# Side-chain preferences of a nanobody modelled against FtsZ

The target is the cell division protein FtsZ from Enterobacteriaceae.

Target sequence, possibly a single domain: MFRWPGDIGRHEDEMTNYGTTTLPRTSVVPGMLVKYQGRTYRASANVGKGLYLFTLFERLRTTNDEIEVYLNQHGKPATH

Starting nanobody, numbered sequentially along the chain: EVQLVESGGGLVQPGGSLTLSCAASGFTVSSHDVAWYRQAPGKKRELVAGIEILGGTVYMDSVKGRFTISRDNAKNSVYLQMNSLRAEDTAVYYCATLIYSYGRSDADLGATELWGQGTLVTVSS

In silico complex, binder last:
Amino acid sequence: MFRWPGDIGRHEDEMTNYGTTTLPRTSVVPGMLVKYQGRTYRASANVGKGLYLFTLFERLRTTNDEIEVYLNQHGKPATH
Amino acid sequence: EVQLVESGGGLVQPGGSLTLSCAASGFTVSSHDVAWYRQAPGKKRELVAGIEILGGTVYMDSVKGRFTISRDNAKNSVYLQMNSLRAEDTAVYYCATLIYSYGRSDADLGATELWGQGTLVTVSS
Repeated sequence: MFRWPGDIGRHEDEMTNYGTTTLPRTSVVPGMLVKYQGRTYRASANVGKGLYLFTLFERLRTTNDEIEVYLNQHGKPATH
Repeated sequence: EVQLVESGGGLVQPGGSLTLSCAASGFTVSSHDVAWYRQAPGKKRELVAGIEILGGTVYMDSVKGRFTISRDNAKNSVYLQMNSLRAEDTAVYYCATLIYSYGRSDADLGATELWGQGTLVTVSS
């Protein structure tokens, strides 16, 4: 039977939109939530070919120099 | 163990309604994109409706205005309300998501597709 480490945090799992900020692409790490072309993606690999973004429905790669990312409640890039 | 379980399929007449449920266990549905797909015999599996982490929804054109996807975080479940059903909606319906790992490398983010076993919807007179 699988059990979540730190089970106490379940009530705080829901994602809340606290706004966005723009980062250099080189500052984006896997797990950040990215706003791209009006959609919400999760960041994955960020390599020489670019930043990979994905949802359940699609995967894409961007070479944009600046990336819009969602913020957490502390005004820092949200990761999930 | 992570799991998705669909329920609510059955036989209905054209014009009828059904509500499909997708119950998640082992992870929190509120932090994931979740979608319903369907597959009719001899056809490729196709996206029907999806709900994004921040609540945005997508629908295939043929179901817009008839189907509604929703998420109930308290029940850790996603629903598909299907109204005005047509014979062409007959299919096995699956819910699906991605499960993410926290380990990181220079390679693609590790994510695994998680699918339910499906629930059959038959629309027939």

All structures and outcomes described here are computed predictions, and none has been measured experimentally.

## 1. L109F

With L109F in place, predicted binding is about the same as for the starting nanobody. Leu109, in CDR3, only grazes target Ser44 and Phe54. In a shifted pose, Phe109 rests against target Tyr52 and Arg59 and hydrogen-bonds through its backbone to Ser44. These contacts bring no net advantage, so the starting sequence remains the working design.

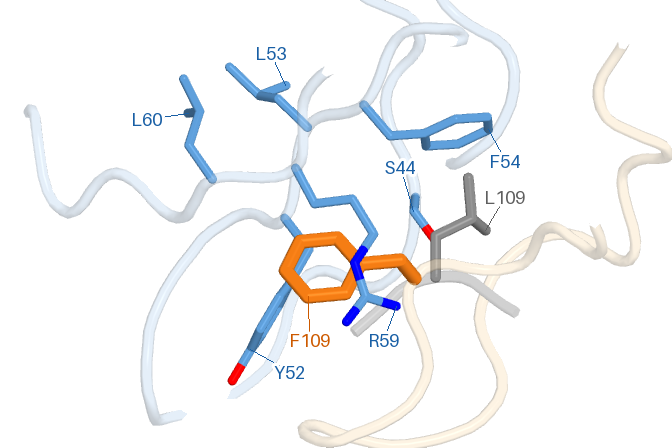
L109F near target Ser44, Tyr52, Phe54 and Arg59, with the old binder laid onto the new pose (old side chain gray, new one orange, target residues blue). The close-ups each come from a single predicted structure, whose polar contacts are dashed; a bond that most other predictions lack is treated as absent in the text.

## 2. L109P

L109P in the binder is expected to leave affinity intact. Proline also replaces the glancing contacts of leucine with a backbone hydrogen bond to target Ser44, and it lies against Tyr52 and Phe54. In this background the position appears to tolerate quite different nonpolar shapes. Leucine stays.

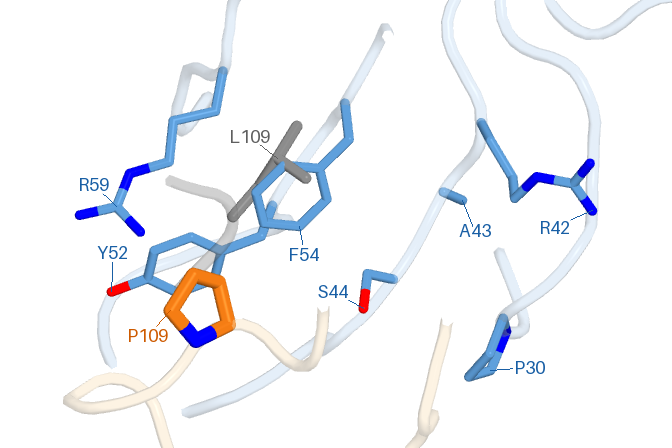
L109P beside target Ser44, Tyr52 and Phe54.

## 3. V34M/G55E/V58I

After V34M/G55E/V58I, predicted binding improves. In CDR1, Met34 brushes target Leu56, as valine does, and also Phe57. In CDR2, neither glycine nor glutamate at position 55 holds a steady contact, while Ile58 takes over the packing of valine against target Phe57. The larger isoleucine may cover this aromatic ring better, but the gain cannot be assigned to any one mutation. The triple mutant becomes the working design.

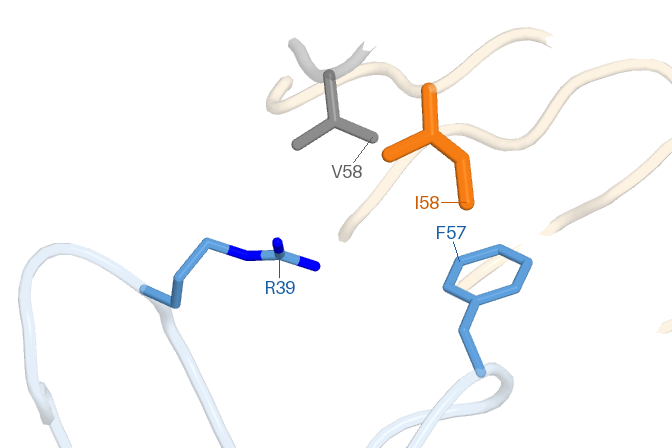
V58I with target Arg39 and Phe57.

## 4. D33M

When D33M is applied, binding is predicted to weaken. Asp33, in CDR1, sits against target Leu56 and hydrogen-bonds to its backbone, whereas the mutant cannot be placed on the target with confidence. Methionine is a poor hydrogen-bond acceptor, so the loss of a polar anchor on this target loop is a plausible cause. Aspartate is retained.

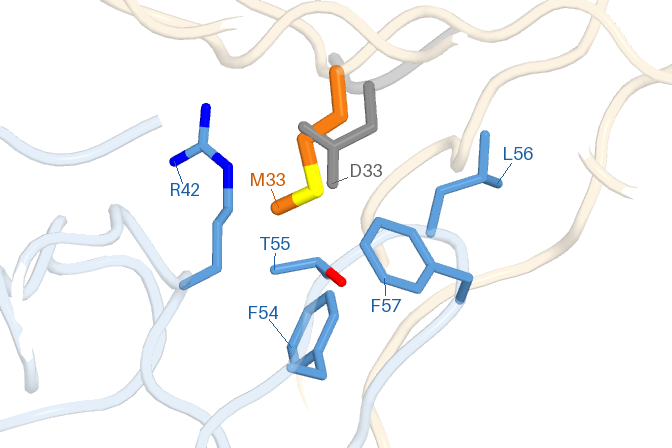
D33M near target Thr55, Leu56 and Phe57.

## 5. L98E

The model suggests that L98E leaves affinity where it was. Leu98, in CDR3, lies against target Phe54 and Leu56. As the pose shifts, glutamate keeps the Leu56 contact but exchanges Phe54 for a salt bridge with target Arg59. The charge pair may roughly repay the lost hydrophobic packing. The mutation is not carried forward.

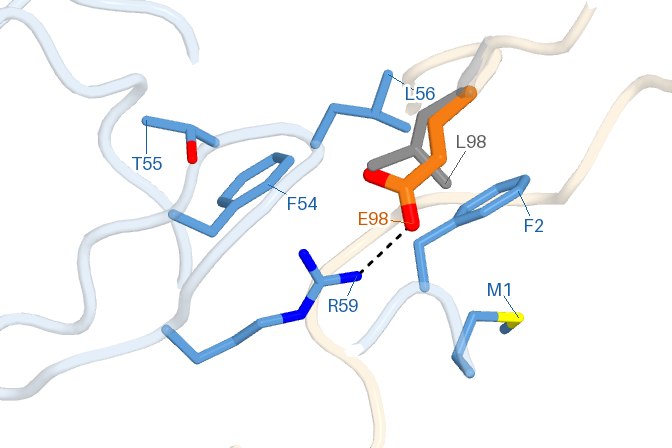
L98E among target Phe54, Leu56 and Arg59, with the old binder overlaid on the new pose.

## 6. T28S

In essence, T28S moves predicted binding in neither direction. Neither threonine nor serine at this CDR1 position has a lasting contact with the target. Although the pose shifts, the missing methyl group seems to matter little, and the working design is unchanged.

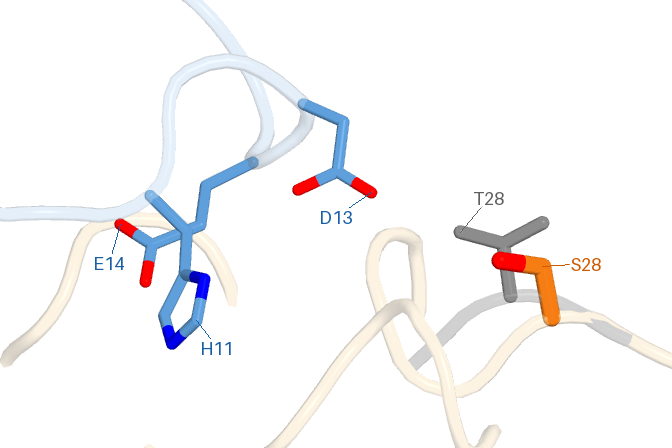
T28S with target His11, Asp13 and Glu14.

## 7. D106R

With D106R in place, modelled binding is stronger than for the working design. Asp106, in CDR3, forms a salt bridge with target Lys49 and touches Tyr52, whereas Arg106 has no stable partner. The pose shifts, and binder Leu54, Tyr102 and Leu109 leave target Thr40, His80 and Arg59, respectively. In return, binder Asp108 meets target Ala45, while Leu109 packs against target Arg42 and forms a backbone-to-backbone hydrogen bond with Ser44.

The benefit therefore seems indirect: releasing the salt bridge may let CDR3 settle along the target strand that carries Arg42 to Ala45. D106R joins the working design.

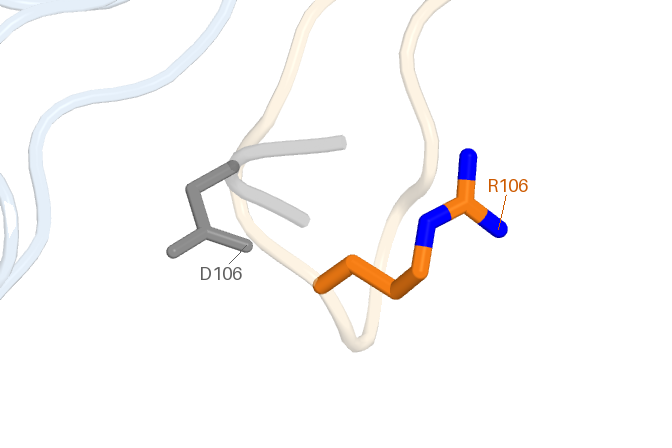
D106R, with the old binder overlaid on the new pose and no target residue near enough to draw.

## 8. D33E/L54W/Y100D

D33E/L54W/Y100D is expected to lower affinity sharply. In the working design, Asp33 holds the target loop at Leu56 and Phe57, Leu54 of CDR2 lies against target Met15 and Tyr70, and Tyr100 of CDR3 covers target Arg42 and Phe54. The mutant has no reliable pose. A longer acid, a bulkier ring and a charge in place of an aromatic could each disturb these contacts, but their effects cannot be separated. None is kept.

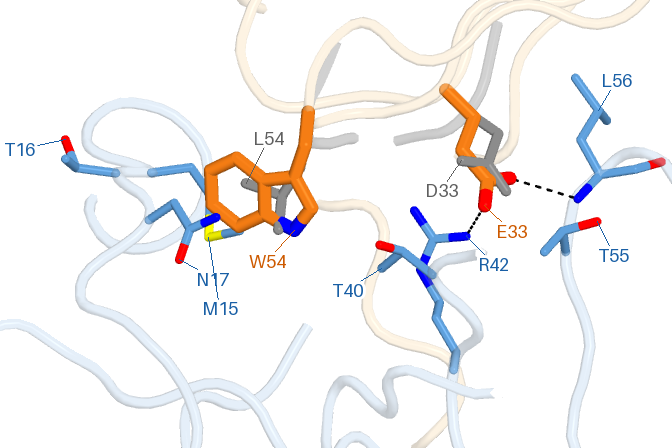
L54W and D33E with target Met15, Thr40, Arg42 and Leu56.

## 9. S31T/T97A/A107D

Predicted binding after S31T/T97A/A107D is greatly reduced. Ser31, in CDR1, hydrogen-bonds through its backbone to target Arg42 and touches His80, while Thr31 lies against Met15 instead. In CDR3, positions 97 and 107 keep their marginal contacts with target Leu56 and Pro30, respectively. Binder Tyr100 gains a hydrogen bond to Arg42, but CDR3 loses its packing against target Pro30 and Ala45 and its backbone bond to Ser44. No mutation can be singled out, and all are set aside.

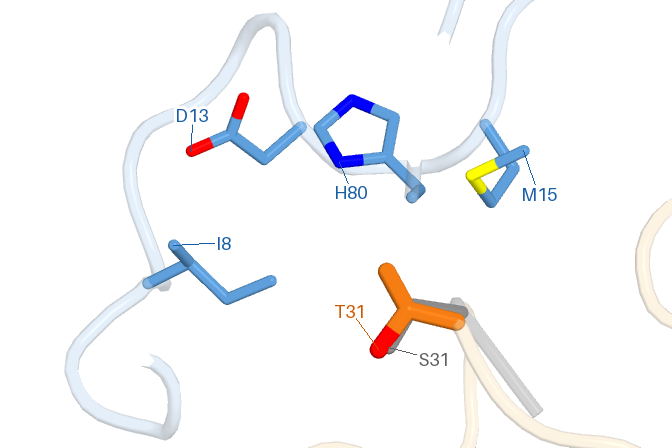
S31T near target Asp13, Met15 and His80.

## 10. T28N

When T28N is applied, modelled binding should persist unchanged. Unlike threonine, Asn28 just reaches target Glu14, while binder Ser31 loses contact with target His80. As with T28S, this suggests a peripheral position that accepts small polar residues. Threonine stays.

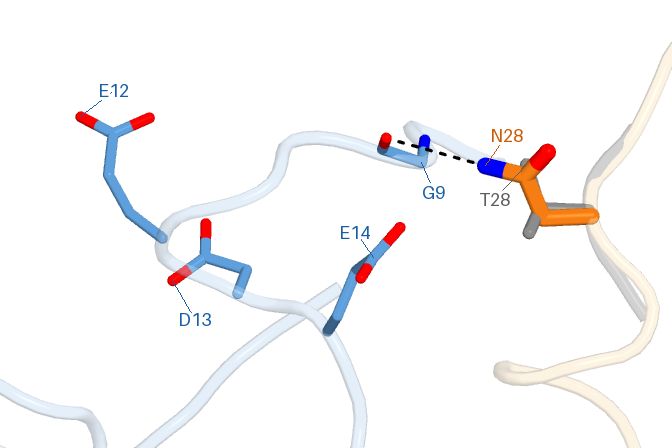
T28N beside target Glu12, Asp13 and Glu14.

## 11. H32I/I99Y/L109Y

The model suggests that H32I/I99Y/L109Y leaves affinity far lower than before. His32 in CDR1 and Ile99 in CDR3 make no steady target contact, whereas Leu109 lies against target Arg42, Ser44 and Phe54 and pairs with the Ser44 backbone. No dependable pose emerges for the mutant. Tyr109 may fit the strand poorly, or the other mutations may reshape the binder's loops. The working design stands.

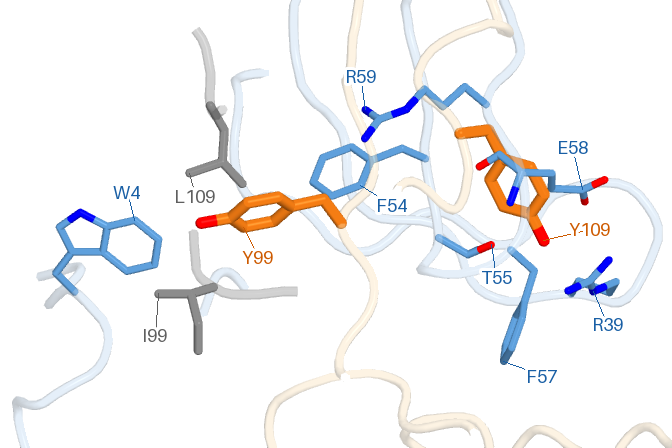
L109Y and I99Y laid onto the earlier pose, near target Trp4, Phe54 and Arg59.

## 12. Y102S

Overall, Y102S pushes predicted binding downward. Tyr102, in CDR3, rests on target Pro30, while serine contacts His80 in a shifted pose. Binder Glu52 and Ile58 gain packing against target Arg39, but Ser31 and Leu109 lose interactions with target Arg42, and Asp108 leaves target Ala45. Aromatic rings stack well on proline, and this contact may help to orient the binder. Tyrosine is retained.

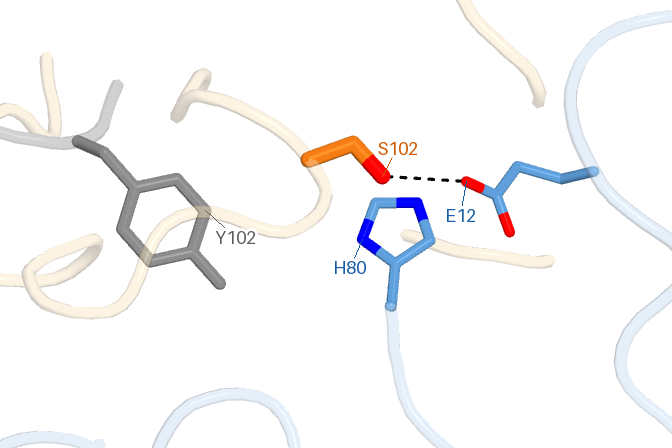
Y102S with target Glu12 and His80, the old binder overlaid on the new pose.

## 13. I99W

With I99W in place, predicted binding is much weaker than for the working design. Neither residue contacts the target steadily, yet binder Asp108 leaves target Ala45, and Leu109 loses both its packing against target Arg42 and its backbone bond to Ser44. A new hydrogen bond from binder Tyr100 to Arg42 does not compensate. The bulky indole probably distorts CDR3, and the mutation is discarded.

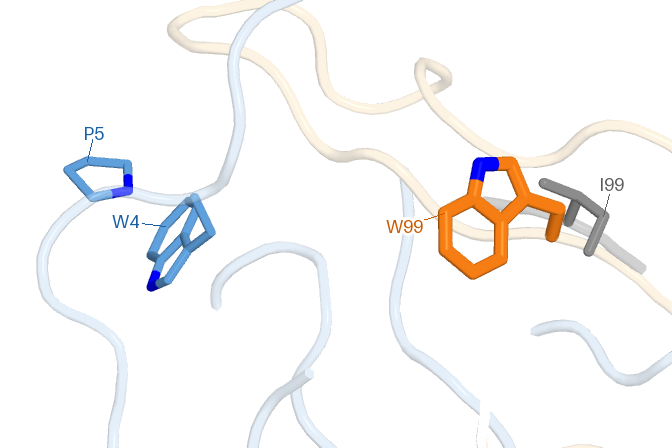
I99W with target Trp4 and Pro5.

## 14. L109P in the current working design

L109P is now expected to lower affinity. Proline sits against target Phe54 and Arg59 in a shifted pose, without the Arg42 contact or the Ser44 backbone pairing of leucine. The same mutation is neutral in mutant 2, whose parent lacks that pairing. Proline has a constrained backbone and no amide hydrogen, which may become costly only once CDR3 lies along the target strand. Leucine is kept.

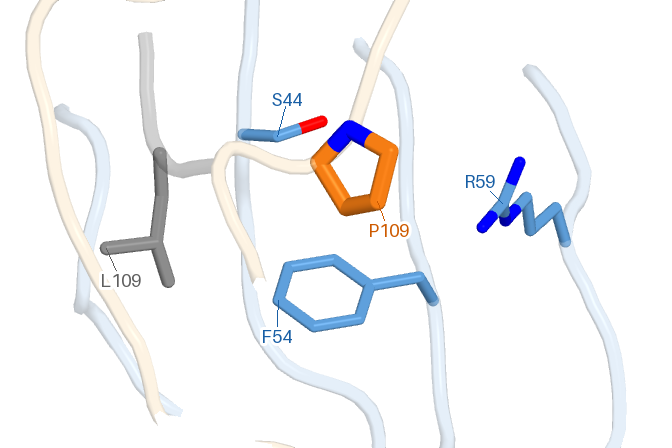
L109P near target Ser44, Phe54 and Arg59, with the old binder overlaid on the new pose.

## 15. L98E in the current working design

After L98E, computed binding is reduced in this background. As in mutant 5, glutamate keeps target Leu56 and trades Phe54 for a salt bridge with Arg59. Here, however, the shift in pose also removes the contacts with target Arg42, Ser44 and Ala45 that CDR3 acquires with D106R. That added cost may explain why the exchange is no longer even. Leu98 stays.

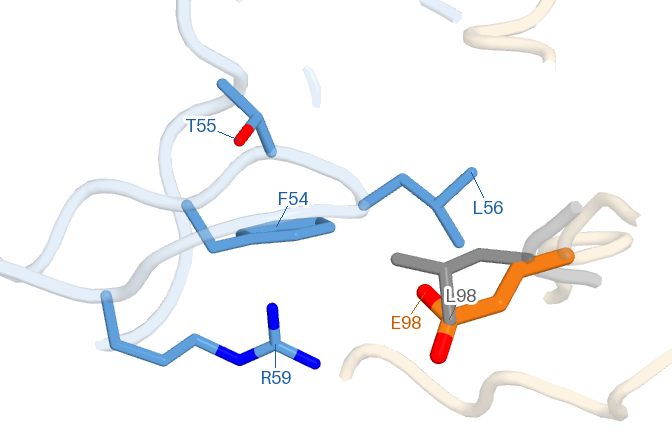
L98E beside target Phe54, Leu56 and Arg59.

## 16. T97Y

When T97Y is applied, binding is predicted to weaken markedly. Thr97 skims target Leu56, whereas tyrosine finds no steady contact and the pose changes. Binder Asp33 leaves the Leu56 backbone for a salt bridge with target Arg42, and Ser31 moves from target Arg42 and His80 to the Asp13 backbone. There may be too little room for a ring at the base of CDR3, so that CDR1 is displaced from its partners. Threonine is retained.

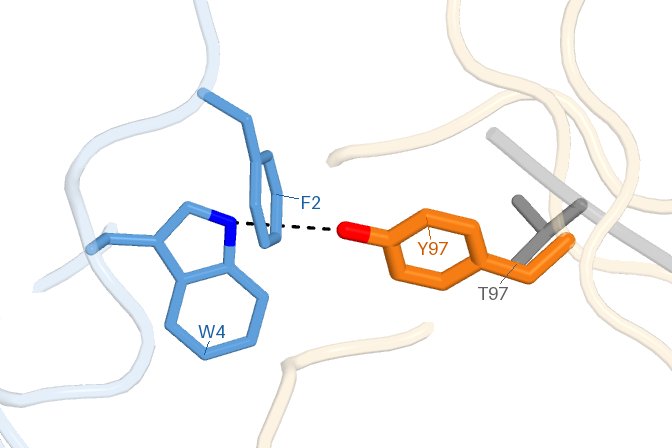
T97Y with target Phe2 and Trp4, the old binder overlaid on the new pose.

## 17. Y100T

The model suggests that Y100T leaves affinity lower than before. Tyr100 spans target Arg42 and Phe54, but threonine reaches only Phe54. CDR3 also loses its packing against target Pro30 and Ala45 and its backbone bond to Ser44. A broad aromatic face seems suited to bridging the arginine and phenylalanine, and it may steady the rest of the loop. The mutation is not adopted.

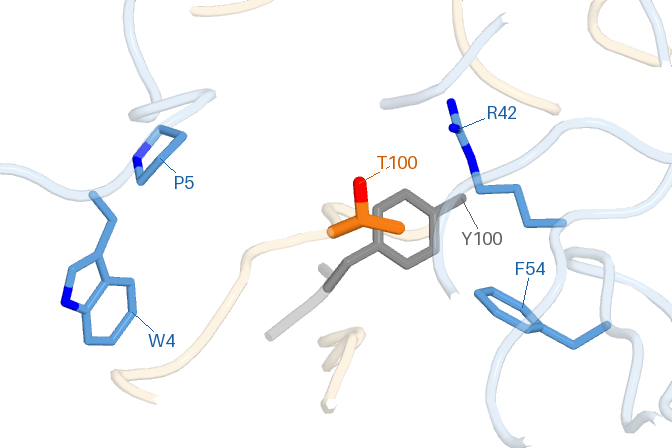
Y100T beside target Arg42 and Phe54.

## 18. S31N/D33N/I99L

Taken together, S31N/D33N/I99L pushes predicted binding steeply downward. Asn31 exchanges the contacts of serine with target Arg42 and His80 for hydrogen bonds to Glu12 and the backbones of Asp13 and Met15. Asn33 loses the bond to the target Leu56 backbone and only grazes Thr40, Thr55 and Leu56. Leu99, like isoleucine, has no steady contact. The result is consistent with an anchoring role for Asp33, although this mutant does not isolate it. The working design is unchanged.

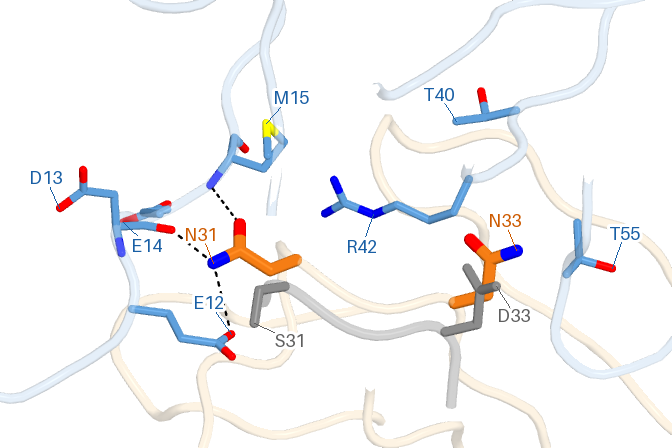
S31N and D33N among target Glu12, Asp13, Met15, Arg42 and Thr55.

## 19. D108Y

With D108Y in place, predicted binding is stronger than for the working design. Asp108 packs against target Ala45, while tyrosine only brushes Pro30, Ser44 and Ala45, so its own contacts do not explain the gain. Elsewhere, binder Tyr100 and Tyr102 both reach target His80, and Tyr102 hydrogen-bonds to Thr79, although Ser31 leaves His80 and Leu109 leaves target Arg42. The mutation may favor a CDR3 conformation that better engages the end of the target chain. It is carried forward.

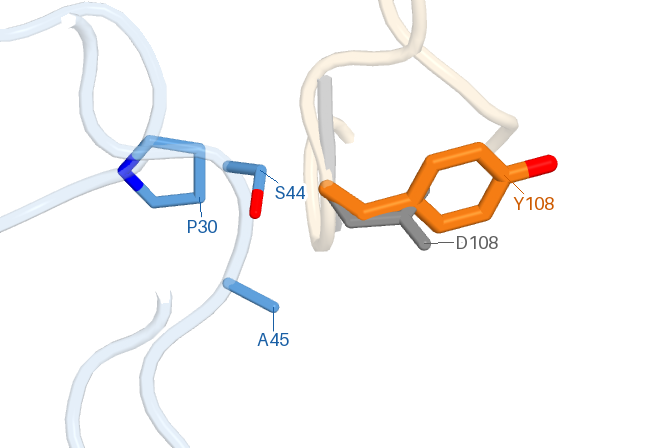
D108Y near target Pro30, Ser44 and Ala45.

## The resulting design and the preferences of the target

The best design of the series carries V34M/G55E/V58I/D106R/D108Y. Its interface is modelled with confidence, and it is predicted to bind far better than the starting nanobody.

Final sequence: EVQLVESGGGLVQPGGSLTLSCAASGFTVSSHDMAWYRQAPGKKRELVAGIEILEGTIYMDSVKGRFTISRDNAKNSVYLQMNSLRAEDTAVYYCATLIYSYGRSRAYLGATELWGQGTLVTVSS

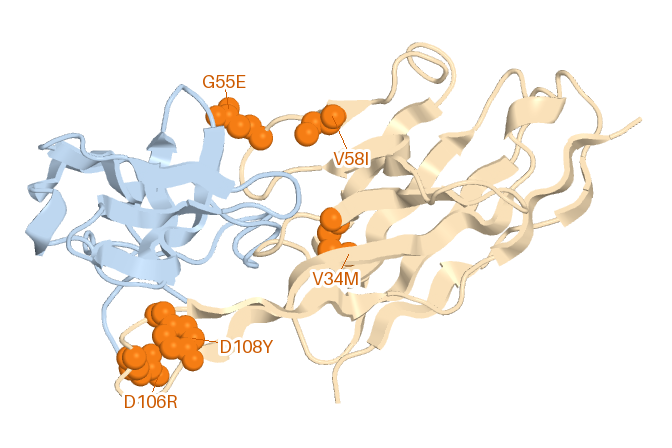
The final complex, with the target pale blue, the binder pale orange and the side chains that differ from the start as orange spheres.

The predictions favor a binder that covers target Phe54, Leu56 and Phe57 with nonpolar side chains. Binder Ala35, Leu47 and Ile58 surround Phe57, Leu98 bridges Phe54 and Leu56, and Leu109 and Ala111 add to the cover of Phe54. Binder Ile53 and Leu54 serve another hydrophobic patch, formed by target Met15, Leu33 and Tyr70. Polar contacts appear to set the orientation: aspartate at binder position 33 for the Leu56 backbone, the backbone of Ser31 for target Arg42, and Glu52 for target Arg39.

In CDR3, the predictions favor tyrosine at position 100, against target Arg42, Phe54 and His80, and at 102, against target Pro30, Thr79 and His80. They also favor leucine at 109, whose backbone pairing with target Ser44 is lost in several mutants with weaker predicted binding. Arginine at 106 and tyrosine at 108 are preferred to aspartate, apparently through the placement of the loop, while position 28 tolerates small polar residues.

The changes to avoid, on these predictions, are removal of the Asp33 carboxylate, small residues at 100 or 102, and large aromatics at 97 or 99, even though those two positions scarcely meet the target. Once CDR3 lies along the target strand, proline at 109 and glutamate at 98 are disfavored as well.